# Notebook: a nanobody on a helical face of an MpsC-domain protein

The surface under the binder is mostly helical, with greasy side chains set among charged ones. A binder here has to cover the greasy patches and give the charges suitable partners. The target is the Na+-translocating membrane potential-generating system MpsC domain-containing protein from Bacteria candidate phyla; the binder is a nanobody. Structures and outcomes alike are computed: every change in binding below is a prediction, not a measurement.

Target sequence: MMTKGQAEAKIGEIFVKYEKRDTGLGAAEVKAYFIKDAVYVRMKGVLTHQEKTLSETKDGRFEIKILRAKQLDISRGALVKEIEEALKAKVMSVHTDISGNTGDRVFVLVMDKIIDTGF

Starting nanobody sequence: QVQLQESGGGLVQAGGSLRLSCAASGTIFRLKAFGWYRQAPGKERELVAGIINVGSIEYADSVKGRFTISRDNAKNTVYLQMNSLKPEDTAVYYCAVPDYRSVNSYDLDKYWGQGTQVTVSS

Predicted structure:
């Protein structure tokens, strides 16, 4: 039987897996937290070398957000399915952003039930 | 297939306003980025304003405070409100969306509209 922290770490590993699949590069750090009916995930160090160069201008930072929106649109179904199987809960909505200035990518997944208890 | 149709361009006096529209047909784009770009004669195409998912918005420094991007997801339409227009805003304005049908997540290819001319006279 997994602890809450072990379950949170498993969710973080799923997100890093998809980051690696999408960019060829994982994250320097990942943290996942269950908070009532939500999963919060923060990944640090996710910008590729090309993206770090792009981040020096506003045009480039917009292009980074375009690339990451495209990656999520392509991978959403598979990512969501793995999260739902791991948590035995449905994902109701996905909220995400990336900062070209800091290299942080954040997700909030709203679930159909409380997930931070029962461990 | 995504199709984009720009409208709302025209001739306007300096200091005037125009509102551009870009109607997208095909797949609903509630989670997709839209961008307005412009190309003046002899210049490269540049980003003017972009909107990324629910409220993440970017503007070129040259238009910040004067232009406002918005969208109406129900109509699958994105807008560019252009106020306090200057002669240097004269350009063909294009809307664009990423090509989300590509399996390559690093592909920056976009679907482009045909453009709408904006001419700002002195």
């Amino acid at each position: 039987m997994m602890t809450k922290g072990q379950a949170e770490a498993k969710i973080g590993e799923i997100f890093v897996k998809y980051e690696k699949r999408d960019t060829g590069l994982g994250a320097a750090e990942v943290k996942a937290y269950f908070i009532k009916d939500a999963v919060y995930v923060r990944m640090k160090g996710v910008l590729t070398h090309q993206e770090k160069t792009l981040s020096e201008t506003k045009d480039g930072r917009f292009e980074i957000k375009i690339l990451r929106a495209k990656q999520l649109d392509i991978s959403r179904g598979a990512l969501v399915k793995e999260i739902e199987e791991a948590l035995k809960a449905k994902v109701m909505s996905v909220h995400t952003d990336i900062s070209g200035n800091t290299g942080d990518r954040v997700f909030v997944l709203v679930m159909d039930k409380i997930i931070d208890t029962g461990f | 297939q995504v199709q984009l149709q720009e409208s709302g361009g025209g001739l306007v006096q300096a200091g005037g306003s125009l509102r551009l529209s870009c109607a997208a047909s095909g797949t609903i784009f509630r989670l997709k980025a839209f961008g307005w770009y412009r190309q003046a004669p002899g210049k490269e195409r540049e980003l003017v304003a972009g909107i990324i998912n629910v409220g993440s918005i970017e503007y070129a420094d040259s238009v910040k405070g004067r232009f406002t991007i918005s969208r109406d997801n129900a109509k699958n339409t994105v807008y560019l409100q252009m106020n306090s227009l200057k002669p240097e805003d004269t350009a063909v304005y294009y809307c664009a969306v990423p090509d989300y049908r590509s399996v390559n997540s690093y592909d920056l290819d976009k679907y482009w509209g045909q453009g709408t001319q904006v001419t700002v006279s002195s």

Numbering runs sequentially along each chain. On the target, F62, I66 and L67 offer hydrophobic surface, while E63, K65, K70 and D73 supply charge. In the starting model, the binder's L47, I52 and E58 lie against target F62, and its L108 covers L67. Binder K110 forms a salt bridge with target E63, and binder D61 forms one with K58. In the third binding loop (CDR3), D99 and D107 make backbone H-bonds to target K70, and Y100 packs on K70 and D73. This starting design is the first incumbent.

## 1. N104D + S105L

Both mutations sit in CDR3. N104 only grazes target K70. The S105 side chain H-bonds to the backbone of target D22 and rests on Q71.

Entry for N104D + S105L: relative to the incumbent, predicted binding deteriorates. The model finds no reliable placement for this design, so there are no new contacts to read. Leucine cannot make serine's side-chain H-bond, which may contribute, but the pair does not show which mutation does the harm. The starting design remains the incumbent.

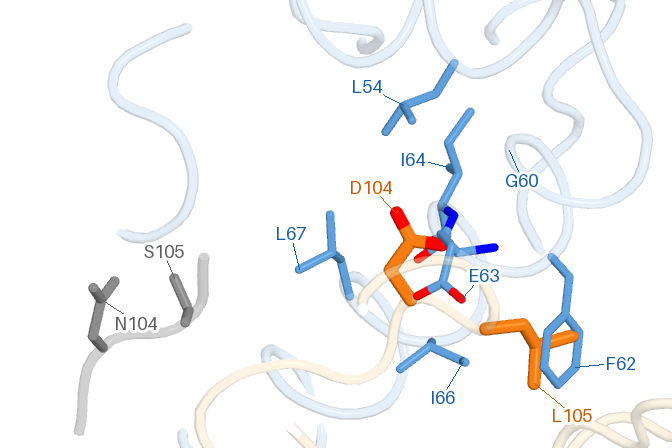
Close-up of N104D + S105L laid onto the earlier design's pose, with the old side chains gray, the new ones orange and target residues including L54, F62, I66 and L67 blue. These views use one predicted model apiece and draw its polar contacts as dashes; only those that persist from model to model count as bonds in the text.

## 2. E58D + P98F

E58, in CDR2, packs on target F62. P98, in CDR3, has only a glancing contact with target I66.

Computationally, the binder carrying E58D + P98F is predicted to bind favorably compared with the incumbent. D58 now packs on target K65, and F98 covers F62 and I66. Binder A33 also reaches I66, while the Y37 H-bond to E63 and the D99 backbone H-bond to K70 disappear. The larger hydrophobic side chain at 98 probably suits the greasy patch, though the two mutations are not separated here. Both carry forward.

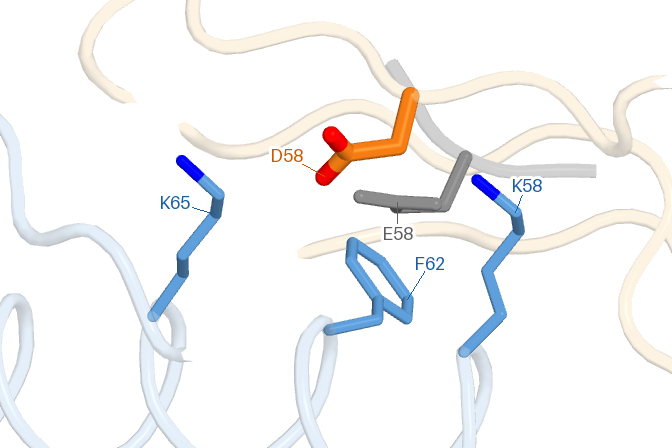
Close-up of E58D beside target residues K58, F62 and K65.

## 3. Y100Q + K110R

Both positions are in CDR3. In the incumbent, Y100 packs on target I66, A69 and K70, and K110 holds its salt bridge with E63.

So, the Y100Q + K110R variant versus the incumbent: the variant is predicted to bind weaker. No dependable pose emerges. Glutamine gives up tyrosine's aromatic ring, a plausible cost over this surface. Arginine keeps the positive charge, so charge alone gives no reason to blame position 110. The result belongs to the pair, and neither mutation is kept.

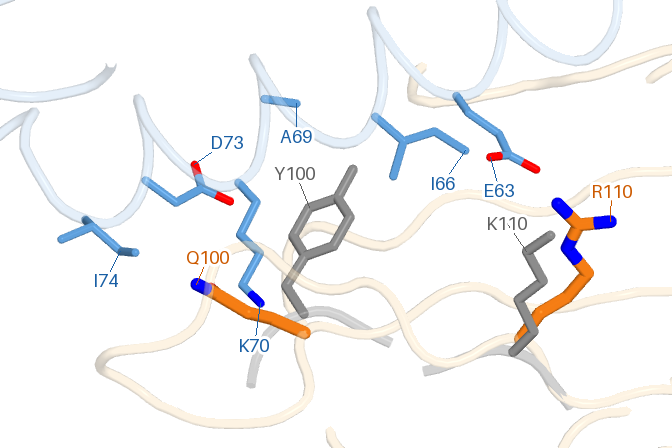
Close-up of Y100Q + K110R laid onto the earlier design's pose, near target residues E63, I66, A69, K70, D73 and I74.

## 4. F98L

This mutation revisits CDR3 position 98, where F98 packs on target F62 and I66.

F98L may render the binder, by prediction, more potent at binding the target than the incumbent. L98 keeps I66 but leaves F62, and the whole pose shifts. D58 moves onto F62, D99 gains a salt bridge with K70, and the Y100 side chain H-bonds to the backbone of E63. Some contacts go too, including Y100 against K70 and L108 against I66. Leucine is smaller than phenylalanine yet still hydrophobic, which may let the neighbors settle better. F98L joins the incumbent.

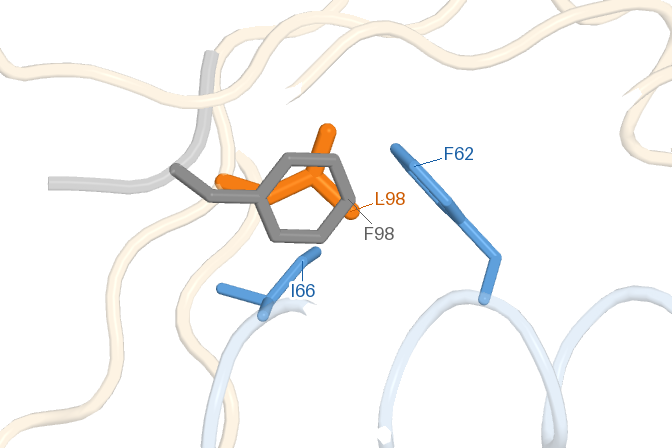
Close-up of F98L beside target residues F62 and I66.

## 5. L108K

L108, near the end of CDR3, packs on target E63.

Variant L108K, scored against the target: a large predicted loss in affinity. The design has no pose that can be trusted. Lysine could in principle attract E63, so the opposite charge evidently does not rescue it in the model. The likelier trouble is placing a charged side chain where a hydrophobic one was. L108 stays.

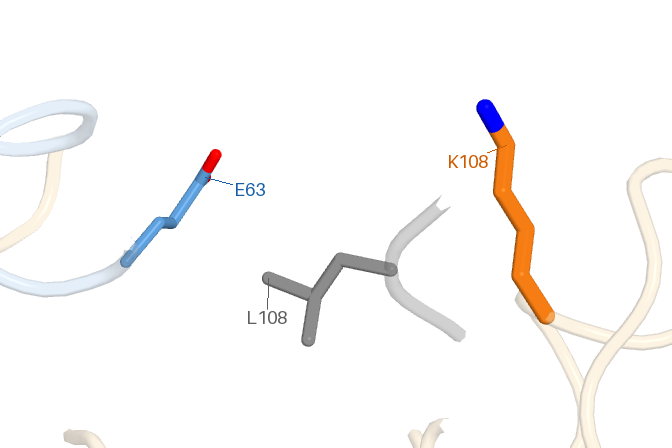
Close-up of L108K laid onto the earlier design's pose, near target residue E63.

## 6. I52T

I52, in CDR2, packs on target F62, K65 and I66.

I52T appears to improve predicted binding to the target. T52 touches the same three residues, so its own contacts do not explain the gain. Around it, the N53 side chain now H-bonds to target D73, V54 packs on A69, and S56 packs on K65. Threonine is smaller and more polar than isoleucine, which may help the loop settle into these contacts. The mutation is carried forward.

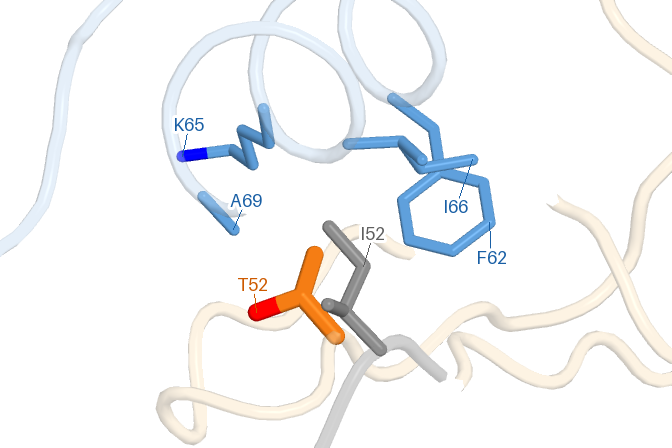
Close-up of I52T beside target residues F62, K65, I66 and A69.

## 7. Y100P

Y100 is now heavily engaged. It packs on target E63, I66 and L67, its side chain H-bonds to the backbone of E63, and its own backbone H-bonds to K70.

Entry for Y100P: relative to the incumbent, predicted binding deteriorates sharply. The model offers no firm arrangement of the two chains. Proline has neither the aromatic ring nor the hydroxyl of tyrosine, so it cannot replace the side chain's role, and that is the probable cause. Y100 remains.

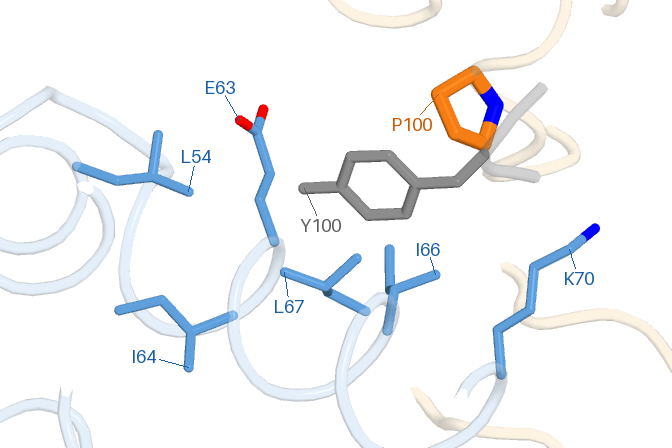
Close-up of Y100P laid onto the earlier design's pose, near target residues L54, E63, I64, I66, L67 and K70.

## 8. I51V

I51 lies in CDR2 at the edge of the interface, brushing target F62.

Computationally, the binder carrying I51V is predicted to bind comparably to the incumbent. V51 keeps the same light touch on F62. Valine is only slightly smaller and equally hydrophobic, so a small effect is unsurprising. The incumbent keeps I51.

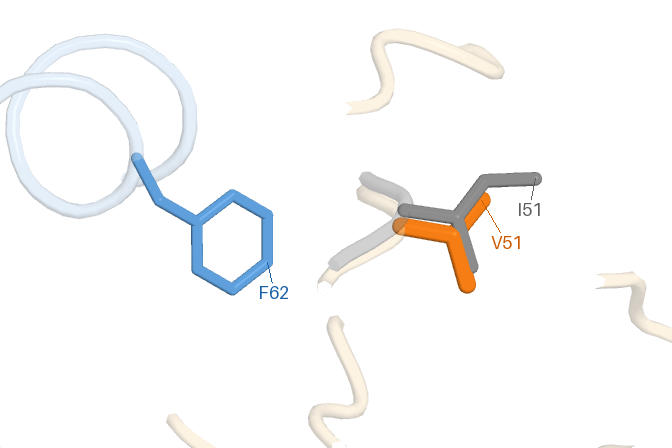
Close-up of I51V beside target residue F62.

## 9. D99E + L108F

Two CDR3 positions change together. D99 forms a salt bridge with target K70, and L108 packs on E63 and I66.

So, the D99E + L108F variant versus the incumbent: the variant is predicted to bind far weaker. E99 holds no lasting contact with the target, while F108 keeps both of L108's partners. Y106 gains an H-bond to E51 and packing on L54, and K110 trades its salt bridge with E63 for one with D59. Glutamate has aspartate's charge but a longer side chain, and the lost K70 salt bridge may be part of the cost. Phenylalanine's extra bulk may be another part; this design cannot divide the blame. Both mutations are dropped.

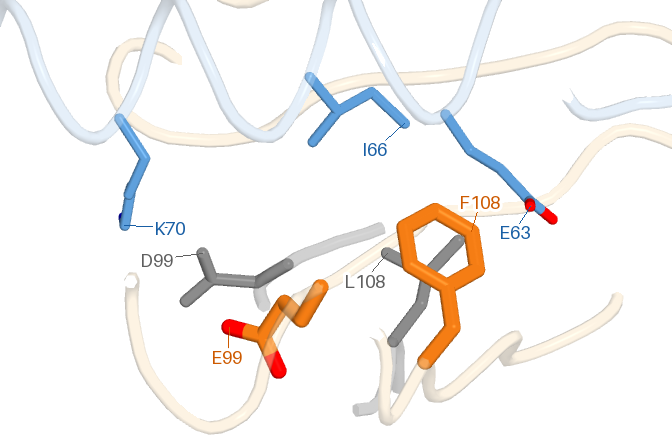
Close-up of D99E + L108F beside target residues E63, I66 and K70.

## 10. D58E

D58 packs on target R61 and F62 and forms a salt bridge with R61. This mutation restores the starting residue, in a binder that has since changed around it.

D58E may render the binder, by prediction, equally potent at binding the target. E58 keeps D58's contacts and adds packing and a salt bridge with K65. Both residues are acidic, which fits their similar standing beside basic R61, and the additional salt bridge brings no visible benefit. D58 stays in the incumbent.

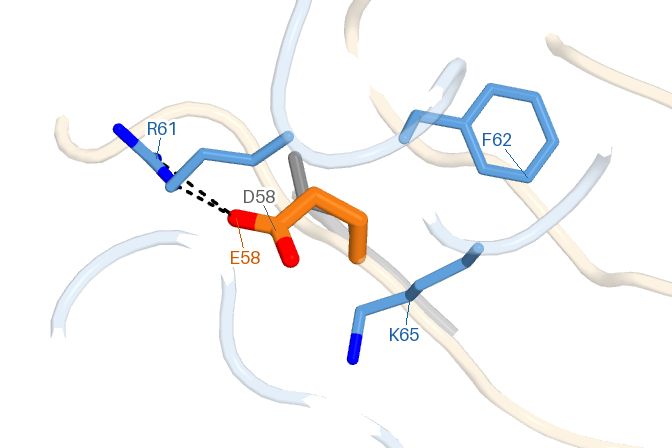
Close-up of D58E beside target residues R61, F62 and K65.

## 11. V103I + L108F

V103, in CDR3, packs on target K70, Q71 and I74. L108 again packs on E63 and I66.

Variant V103I + L108F, scored against the target: a large predicted loss in affinity. I103 keeps I74 and makes a backbone H-bond to Q71, but its packing on K70 and Q71 goes. F108 retains E63 and I66. As in the D99E pairing, Y106 moves toward E51 and L54, and K110 loses E63. Phenylalanine's bulk at 108 is a shared suspect, but it has never been tested alone. V103 and L108 both stay.

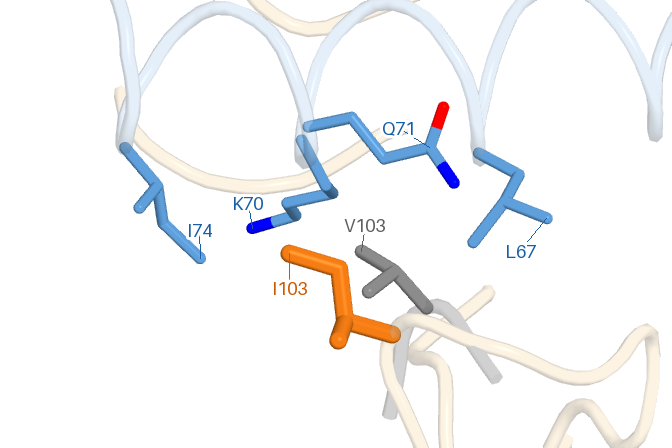
Close-up of V103I beside target residues L67, K70, Q71 and I74.

## 12. G50A

G50, at the start of CDR2, comes only lightly against target F62.

G50A appears to impair predicted binding to the target severely. No convincing pose survives. Alanine adds just one methyl group, and the slight original contact does not explain so large a drop. There may simply be no room for a side chain here. G50 is retained.

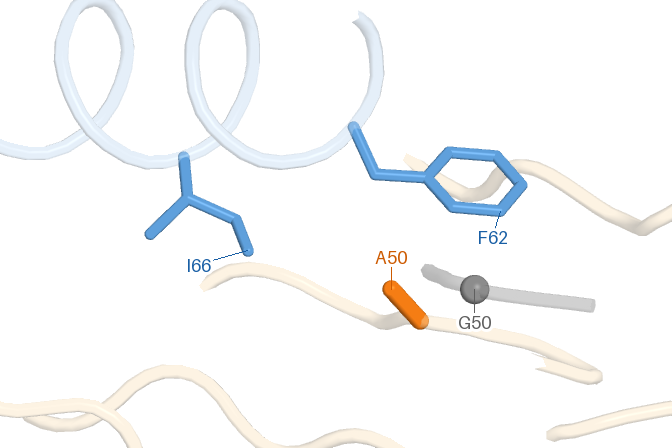
Close-up of G50A beside target residues F62 and I66.

## 13. I51V + K110E

I51 grazes target F62, and K110 forms the salt bridge with E63.

Entry for I51V + K110E: relative to the incumbent, predicted binding deteriorates heavily. The interface cannot be placed with confidence. I51V alone made no real difference, so suspicion falls on K110E. It would set a negative charge against negative E63, and repulsion is the likely problem. Neither mutation carries forward.

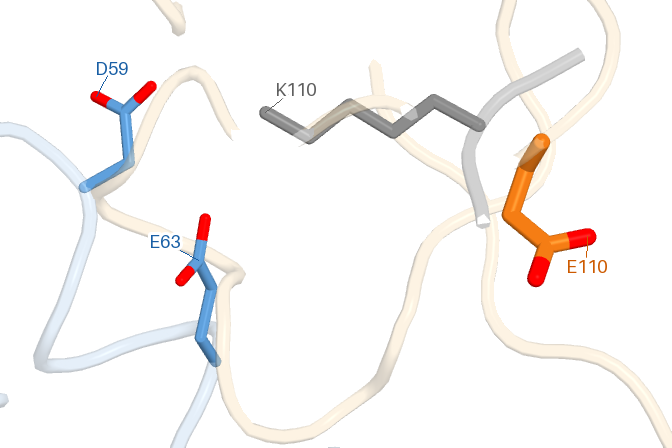
Close-up of K110E laid onto the earlier design's pose, near target residues D59 and E63.

## 14. A33F + F34Q

These neighbors belong to CDR1. A33 packs on target I66, and F34 lightly meets F62.

Computationally, the binder carrying A33F + F34Q is predicted to bind very unfavorably compared with the incumbent. The modelled complex loses any settled pose. One mutation adds bulk beside I66, and the other puts a polar side chain where an aromatic one was. Either could disturb the fit, and nothing here separates them. A33 and F34 stay.

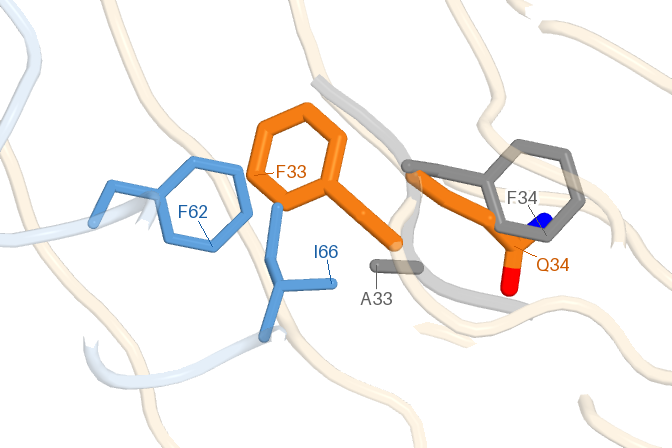
Close-up of A33F + F34Q laid onto the earlier design's pose, near target residues F62 and I66.

## 15. N53S + V103P

The N53 side chain H-bonds to target D73. V103 packs on K70, Q71 and I74.

So, the N53S + V103P variant versus the incumbent: the variant is predicted to bind tighter. S53 keeps the H-bond to D73. P103 packs on Q71 and I74 and makes a backbone H-bond to Q71, while L31 gains packing on D73. S56 gives up its packing on K65 and its H-bond to D97. Proline is more rigid than valine and may steady the loop, but the pair leaves the credit shared. The Q71 H-bond is not enough by itself, since the failed V103I design had it too. Both mutations are accepted.

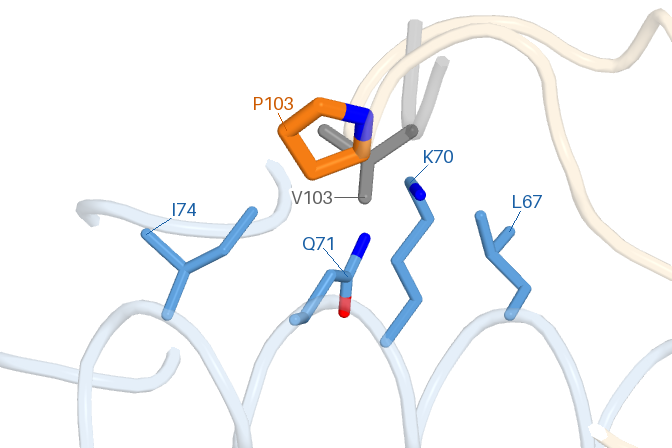
Close-up of V103P beside target residues L67, K70, Q71 and I74.

## The final design

The last incumbent is the overall best. It carries I52T, N53S, E58D, P98L and V103P relative to the start, and is predicted to bind far better than the starting design, with a confidently modelled interface.

Final nanobody sequence: QVQLQESGGGLVQAGGSLRLSCAASGTIFRLKAFGWYRQAPGKERELVAGITSVGSIDYADSVKGRFTISRDNAKNTVYLQMNSLKPEDTAVYYCAVLDYRSPNSYDLDKYWGQGTQVTVSS

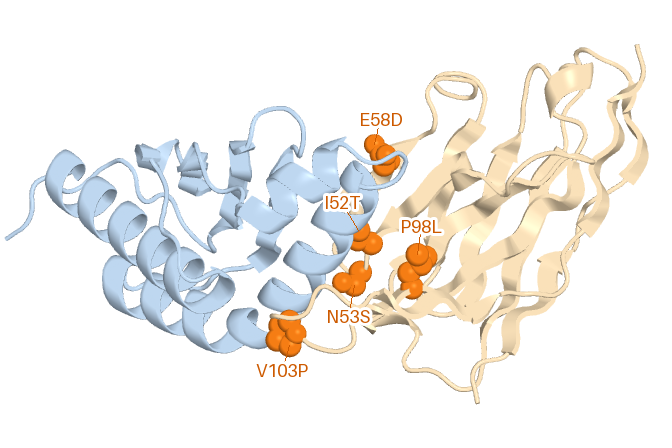
The whole final complex, with the target pale blue, the binder pale orange and the side chains that differ from the start shown as orange spheres.

## What this target wants from a binder

The predictions favor a CDR3 that combines hydrophobic cover with well-placed charge. Position 100 wants tyrosine, which spans target E63, I66 and L67; proline fails there alone, and glutamine fails in company. Position 98 favors leucine against I66. Position 108 also favors leucine: lysine is strongly disfavored, and phenylalanine is doubtful after two poor pairings.

Charge should answer charge. Keep lysine at 110 facing E63; glutamate there looks harmful, while arginine is unresolved. Aspartate at 99 suits K70, and glutamate is a risk seen only in a pair. At 58, either acid serves beside R61.

In CDR2, threonine at 52 is favored over isoleucine, glycine at 50 should be left alone, and 51 tolerates isoleucine or valine. Asparagine and serine at 53 both reach D73. Proline at 103 is promising but unproven on its own. In CDR1, keeping A33 and F34 is the cautious choice. Above all, avoid bulk where the fit is close, and avoid unmatched charge on the greasy patches.